Mutating a nanobody against a RiboL-PSP-HEPN domain

The binder covers a mostly helical surface of a RiboL-PSP-HEPN domain-containing protein from Lentisphaerota, where acidic and basic side chains lie among tryptophans and valines. All structures and outcomes here are computed, and none has been tested by experiment.

Target sequence, possibly one domain of the protein: MISLRRTYKFARNRINQLRASAPPDEAFVLTMFFVEKIIRRTLLQLMIRSGMTLADAVVAMKKLKGIWAVKNAWHKYDPANRDLEAVIGKAHWDVIADSATKRNDLVHGSGNEGQRVYSQVLTPLIASLDQIRQTFTGEYKYAGWRGMKDAAGNPL

Starting nanobody: QVQLQESGGGLVQSGGSLRLSCAASRNVTLRYETGWYRQAPGNQRELVASILSVGLPLYVDSVKGRFTISRDIAENTVYLQMNSLNPEDTAVYYCKGPVQLRGSLERYWGKGTQVTVSS

In silico complex, binder last:
Amino acid sequence: MISLRRTYKFARNRINQLRASAPPDEAFVLTMFFVEKIIRRTLLQLMIRSGMTLADAVVAMKKLKGIWAVKNAWHKYDPANRDLEAVIGKAHWDVIADSATKRNDLVHGSGNEGQRVYSQVLTPLIASLDQIRQTFTGEYKYAGWRGMKDAAGNPL
Amino acid sequence: QVQLQESGGGLVQSGGSLRLSCAASRNVTLRYETGWYRQAPGNQRELVASILSVGLPLYVDSVKGRFTISRDIAENTVYLQMNSLNPEDTAVYYCKGPVQLRGSLERYWGKGTQVTVSS
Repeated sequence: MISLRRTYKFARNRINQLRASAPPDEAFVLTMFFVEKIIRRTLLQLMIRSGMTLADAVVAMKKLKGIWAVKNAWHKYDPANRDLEAVIGKAHWDVIADSATKRNDLVHGSGNEGQRVYSQVLTPLIASLDQIRQTFTGEYKYAGWRGMKDAAGNPL
Repeated sequence: QVQLQESGGGLVQSGGSLRLSCAASRNVTLRYETGWYRQAPGNQRELVASILSVGLPLYVDSVKGRFTISRDIAENTVYLQMNSLNPEDTAVYYCKGPVQLRGSLERYWGKGTQVTVSS
């Protein structure tokens, strides 16, 4: 699990190391973990900015089971009431949604897709990780990594 | 309910071709990854080919160069063109498509279509 002290650069370096030296499904799972983590942490920050206490925001996040629930809730907390797909774009949302399903299949043992398949899907997933960081930084001045702030603007 | 219908299976001689179709009902979108899987007797169901939401086709090594997956959004259908078939391709072929639920896509499987390749 990535701590609040981890940076995007550290996470990308870790992905690059696994891509070079480990079975592709391991790098894929790690990349999908980072994607989900930064999306969820960004929504948590948006909840706090909307006036929720940290405690209430954490409770609300626990009710959002999986990436589709997070996507569908996004408009409630986005300053312009956009859903997540509208913010990050259809192509990147589609990559993330496909990847979440494939990660779930892998974890639950629902199919044998072979390592080559994971190598091929990893490339667009990494591109989406990179793009959502840029997009969240531009839109919210926070991209899900360290530096989350409370309602008063103090570090959490 | 089951909302994917496979067709196009049958008996064919080695070296022959078949084209499988997976037609989805109107309430199932083929926007997300849709794939073909197969199961020979005594084996686990395995991926054959899939087509990602962005149109990228994926193939397992045993079929690459012989099989082609494609999607027709207007017909709400995914196809698997199977060329240069050999007896080891004999299996029941299943279409797998997604239905969106809260926080994960639920898998819908078709009932399958038999492909038999004779020597």

Numbering runs sequentially along each chain and follows no antibody scheme. Each variant mutates the nanobody and is compared with the baseline, the best design up to that point.

What does R102G do in CDR3? The binder's Arg102 has no lasting contact with the target. Predicted binding is unchanged, and the baseline stays. Glycine makes no contact either, which suggests that the arginine side chain contributes little.

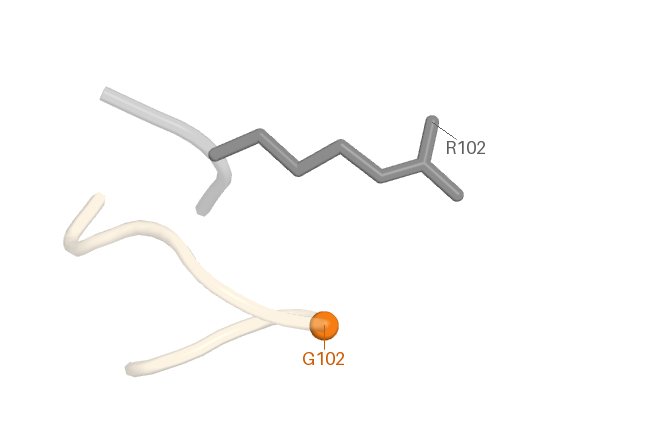
R102G, with the old binder laid onto the new pose and no target residue near enough to draw; close-ups show the old side chain gray, the new one orange and target residues blue. The close-ups each come from a single predicted structure, whose polar contacts are dashed; the description keeps to bonds found in a majority of the models.

How does R31K fare in CDR1? The binder's Arg31 forms salt bridges with the target's Glu85 and Asp94 and lies against the like-charged Lys90. The variant scores far below the baseline. It cannot be placed reliably on the target, so its contacts are unknown. Lysine keeps the charge, but probably cannot span the acids as arginine's broad guanidinium group does.

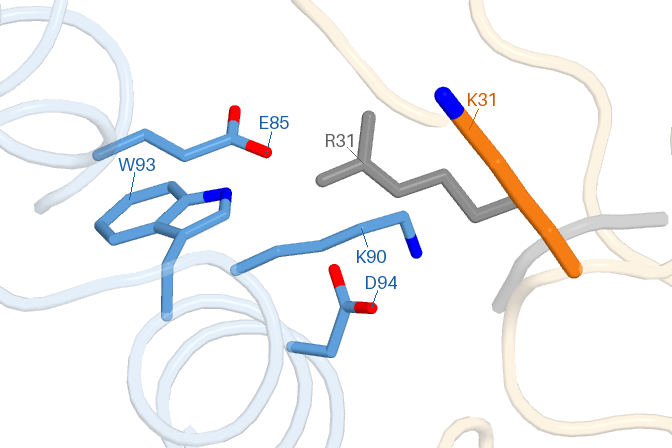
R31K with the target's Glu85, Lys90, Trp93 and Asp94.

What happens with L58R in CDR2? The binder's Leu58 rests against the target's Gln120. The predicted effect is strongly negative, and no dependable binding pose emerges. A long, charged side chain may fit poorly beside the target's Val117 and Val121, where leucine offers a compact nonpolar surface.

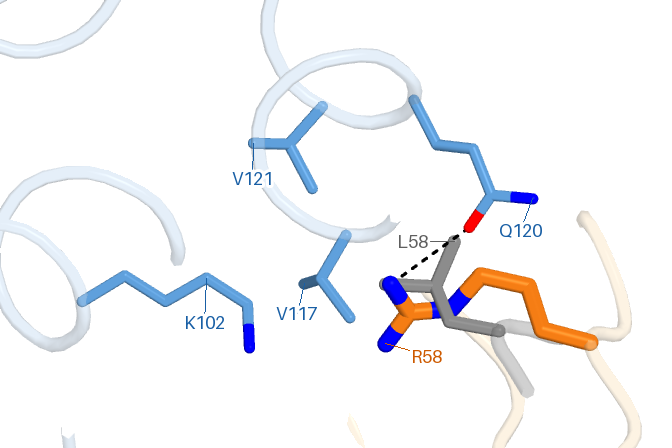
L58R with the target's Lys102, Val117, Gln120 and Val121.

What about R31P? This mutation replaces the arginine that pairs with the target's Glu85 and Asp94. The variant is expected to be a much weaker binder, and its position on the target is uncertain. Proline cannot form salt bridges and may also distort CDR1. Since lysine fares badly too, the site seems to need arginine's shape as well as its charge.

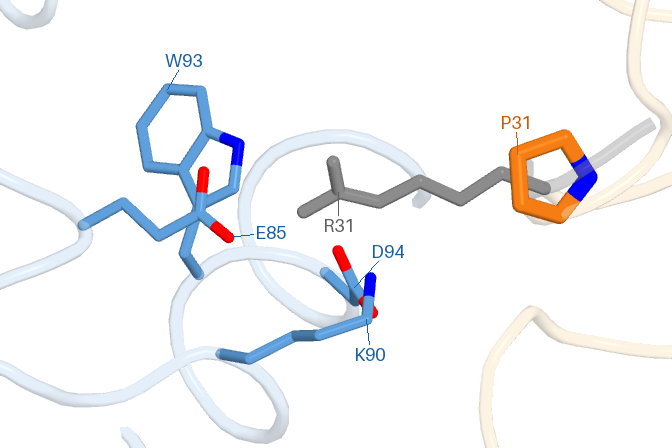
R31P with the target's Glu85, Lys90, Trp93 and Asp94.

How does G103D affect CDR3? The binder's Gly103 only grazes the target's Trp68. The mutation is computed to be favorable and joins the baseline. Asp103 sits against the target's Ala69 and hydrogen-bonds to Asn72, while the backbone of the binder's Arg102 also gains a hydrogen bond to Asn72. A short polar side chain appears to anchor this part of the loop.

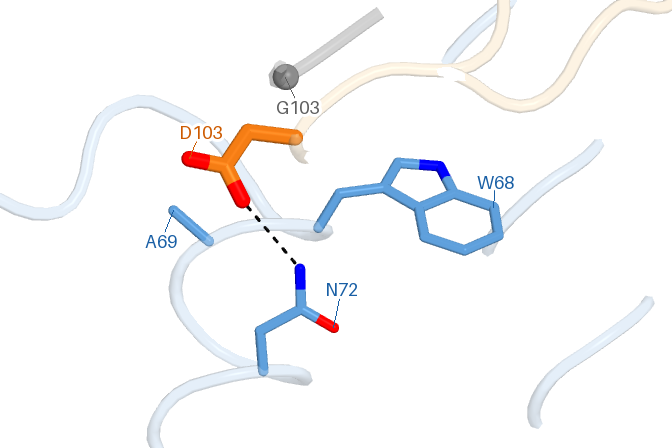
G103D with the target's Trp68, Ala69 and Asn72, the old binder laid onto the new pose.

What comes of Y59D in CDR2? The binder's Tyr59 makes no consistent contact with the target. Predicted binding is improved, and the mutation is carried forward. Asp59 lies against the target's Arg116, forms a salt bridge with it and makes a backbone hydrogen bond to Gln120. The binder's Leu58 now reaches the target's Val121, and its Arg107 pairs with the target's Glu113. Placing an acid beside Arg116 is the likeliest source of the gain.

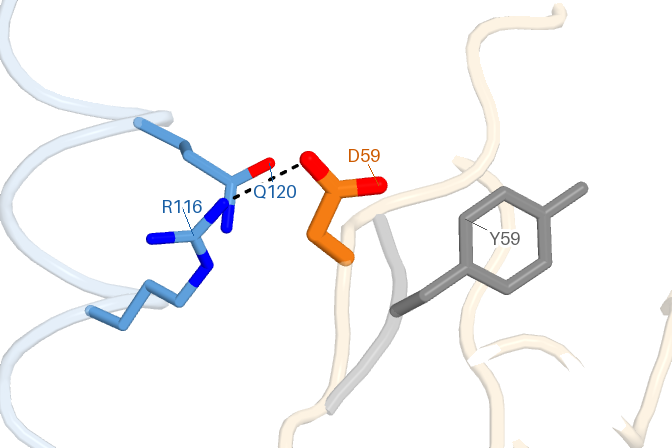
Y59D with the target's Arg116 and Gln120.

Where does Y32V lead? In CDR1, the binder's Tyr32 nestles against the target's Trp68, Asp94 and Ala97 and hydrogen-bonds to Trp93. The mutation is computed to be highly unfavorable, leaving no trustworthy pose. Valine lacks both the ring and the hydroxyl, so it presumably can neither fill this space nor make the hydrogen bond.

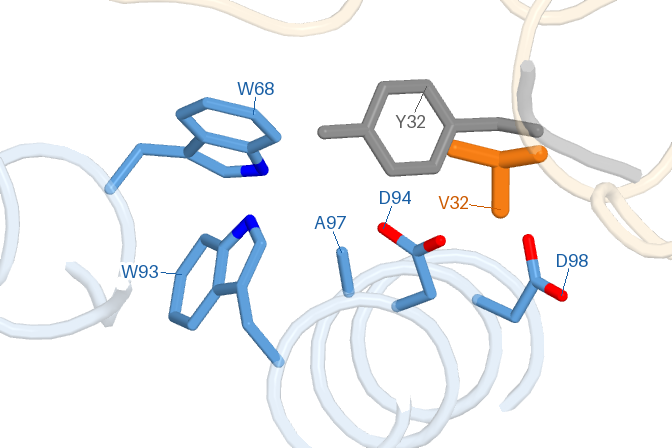
Y32V with the target's Trp68, Trp93, Asp94, Ala97 and Asp98, the variant laid onto the earlier design's pose.

What is the effect of D103E? The binder's Asp103 touches the target's Ala69 and hydrogen-bonds to Asn72. The variant scores below the baseline, so aspartate stays. Glu103 only brushes the target's Trp68 and Asn72, and the binder's Arg107 loses its salt bridge to Glu113. With the charge unchanged, the extra methylene probably carries the carboxylate past its hydrogen-bonding position.

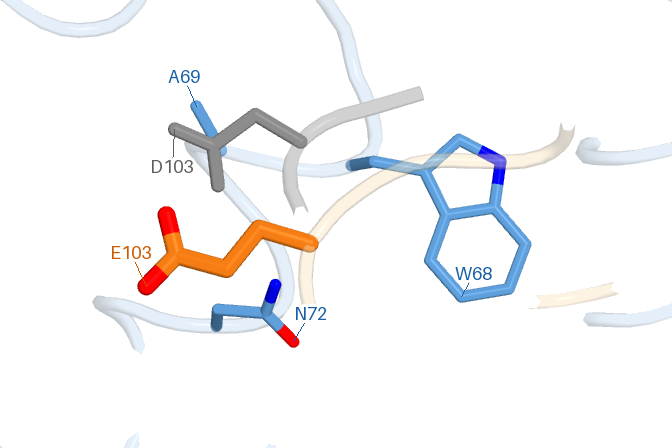
D103E with the target's Trp68, Ala69 and Asn72.

How does R107Q play out in CDR3? The binder's Arg107 touches the target's Thr101 and forms salt bridges with Asp105 and Glu113, but is also near the positive Lys102. The predicted effect is positive, and this variant becomes the baseline. Gln107 keeps only the Thr101 contact, while the binder's Asp61 settles against the target's Arg116. Relief of repulsion from Lys102 may outweigh the lost salt bridges, though the contacts alone do not establish this.

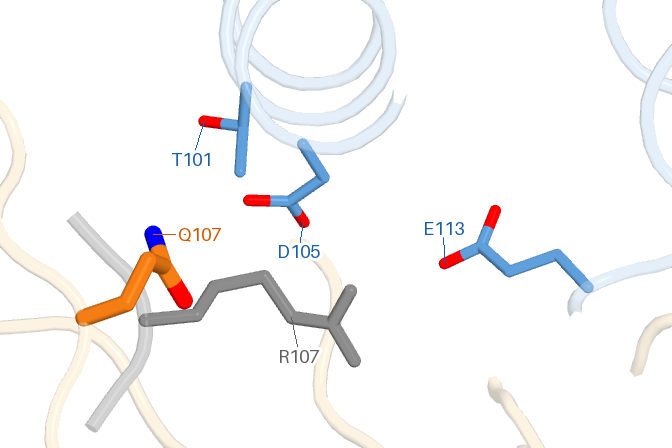
R107Q with the target's Thr101, Asp105 and Glu113.

What follows from S53T in CDR2? The binder's Ser53 lies against the target's Asp94 and hydrogen-bonds to Asp98 through both backbone and side chain. Predicted binding is greatly reduced. Thr53 keeps these contacts and the binder's Val54 gains contact with the target's Ala91 and Val95, but the binder's Arg31 loses its salt bridges to Glu85 and Asp94. The added methyl may shift the loops enough to dislodge that arginine.

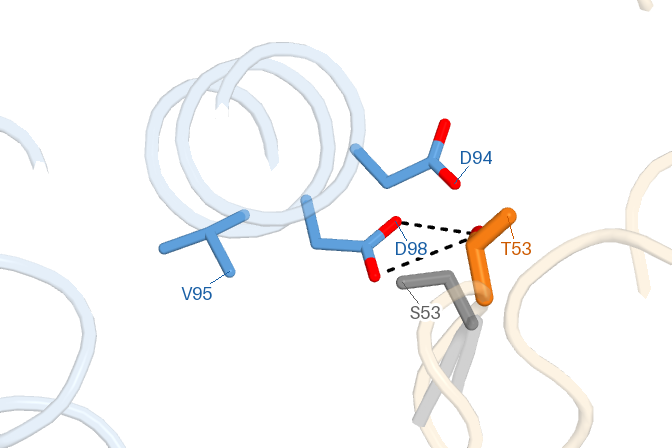
S53T with the target's Asp94, Val95 and Asp98.

What does L58T bring? In the current baseline, the binder's Leu58 touches the target's Gln120 and Val121. The variant is expected to be a far weaker binder. Thr58 keeps Gln120 but no longer reaches Val121. The binder's Asp59 loses its backbone hydrogen bond to Gln120, and its Tyr37 loses a hydrogen bond to the target's Glu113. Together with the arginine result, this suggests a need for leucine's size and nonpolar character.

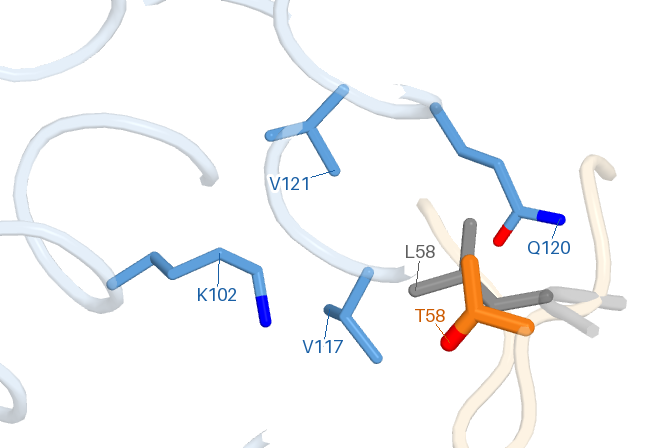
L58T with the target's Lys102, Val117, Gln120 and Val121.

How does E33D turn out in CDR1? The binder's Glu33 forms a salt bridge with the target's Lys102 and a backbone hydrogen bond to the like-charged Asp98. The variant scores far below the baseline. Asp33 retains those bonds and now presses against Asp98. The shorter side chain may hold its charge less comfortably there, but the contacts do not explain so large a drop.

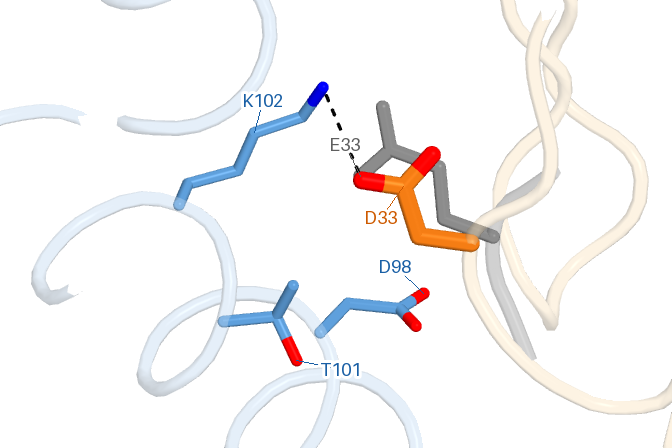
E33D with the target's Asp98, Thr101 and Lys102.

What happens with S104T in CDR3? The binder's Ser104 makes only glancing contact with the target's Trp68. The variant scores about level with the baseline and is not kept. Thr104 touches Trp68 just as lightly, so this peripheral position seems to have room for a methyl but little use for it.

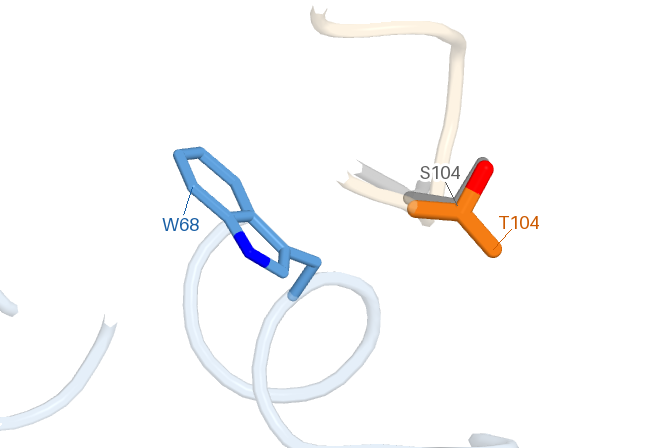
S104T with the target's Trp68.

What about D103N? The binder's Asp103 still meets the target's Ala69 and hydrogen-bonds to Asn72. Predicted binding is essentially unchanged, and the baseline keeps aspartate. Asn103 makes the same contacts. With neutral asparagine tolerated and longer glutamate disfavored, length and hydrogen bonding appear to matter more than charge.

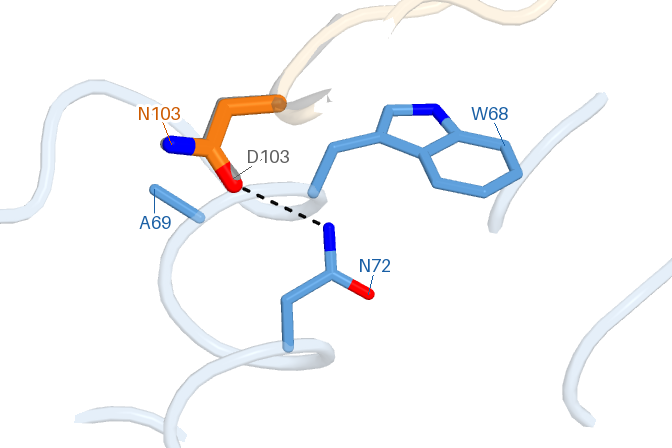
D103N with the target's Trp68, Ala69 and Asn72.

How does R102P fare? The binder's Arg102 now contacts the target through a backbone hydrogen bond to Asn72. The predicted effect is neutral, and arginine remains. Pro102 preserves the bond. As with glycine earlier, the side chain seems to matter little here.

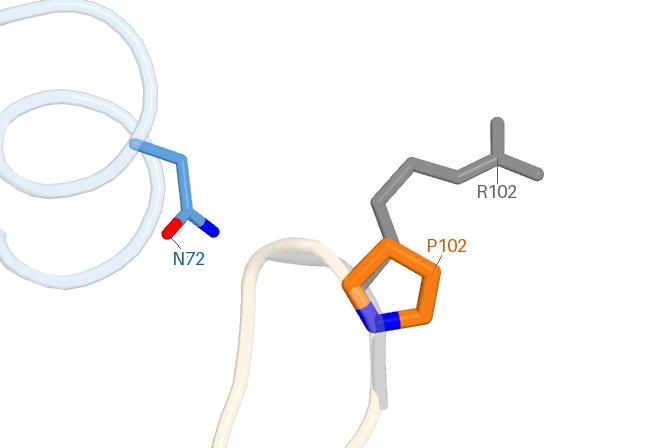
R102P with the target's Asn72.

What does L105F do in CDR3? The binder's Leu105 leans on the target's Trp68. The mutation is computed to be strongly unfavorable. Phe105 still touches Trp68, but the binder's residue 102 loses its hydrogen bond to the target's Asn72, and Asp103 loses contact with Ala69. The bulkier ring probably pushes the loop away from these anchors.

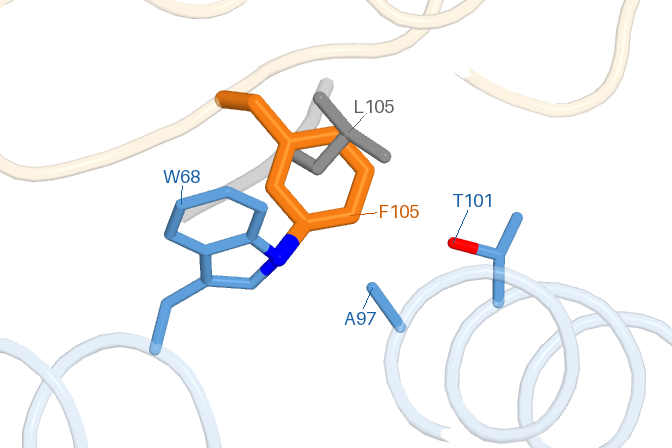
L105F with the target's Trp68, Ala97 and Thr101.

The best design overall carries Y59D/G103D/R107Q. It scores far above the starting nanobody, and its interface is predicted with confidence.

Final sequence: QVQLQESGGGLVQSGGSLRLSCAASRNVTLRYETGWYRQAPGNQRELVASILSVGLPLDVDSVKGRFTISRDIAENTVYLQMNSLNPEDTAVYYCKGPVQLRDSLEQYWGKGTQVTVSS

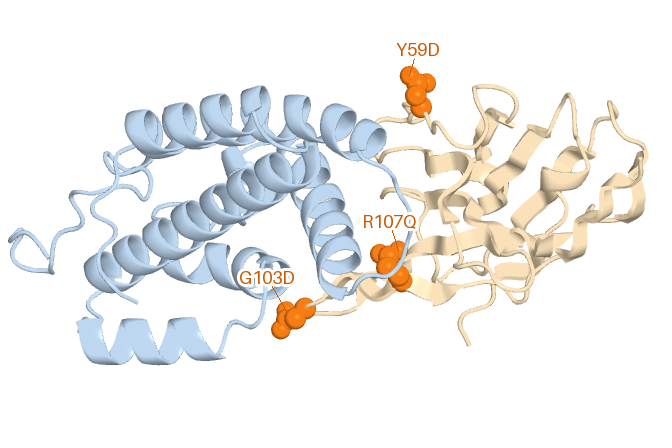
The whole final complex, with the target pale blue, the binder pale orange and the side chains that differ from the start as orange spheres.

What does this target want from a binder? In CDR1, the predictions favor arginine at 31 for the target's Glu85 and Asp94, tyrosine at 32 between Trp68 and Trp93, and glutamate at 33 for Lys102. In CDR2, they favor a small serine at 53 beside the target's Asp98, leucine at 58 against Gln120 and Val121, and aspartate at 59 facing Arg116. In CDR3, they favor a short polar residue, aspartate or asparagine, at 103 for the target's Asn72, leucine at 105 against Trp68, and neutral glutamine over arginine at 107. The binder's positions 102 and 104 tolerate the substitutions tried.

The predictions disfavor lysine or proline at 31, valine at 32, a shorter acid at 33, a longer acid at 103, added bulk at 53 or 105, and arginine or threonine at 58. Even conservative swaps at these positions can be costly, so the modelled interface appears to depend on side-chain length and shape as well as charge.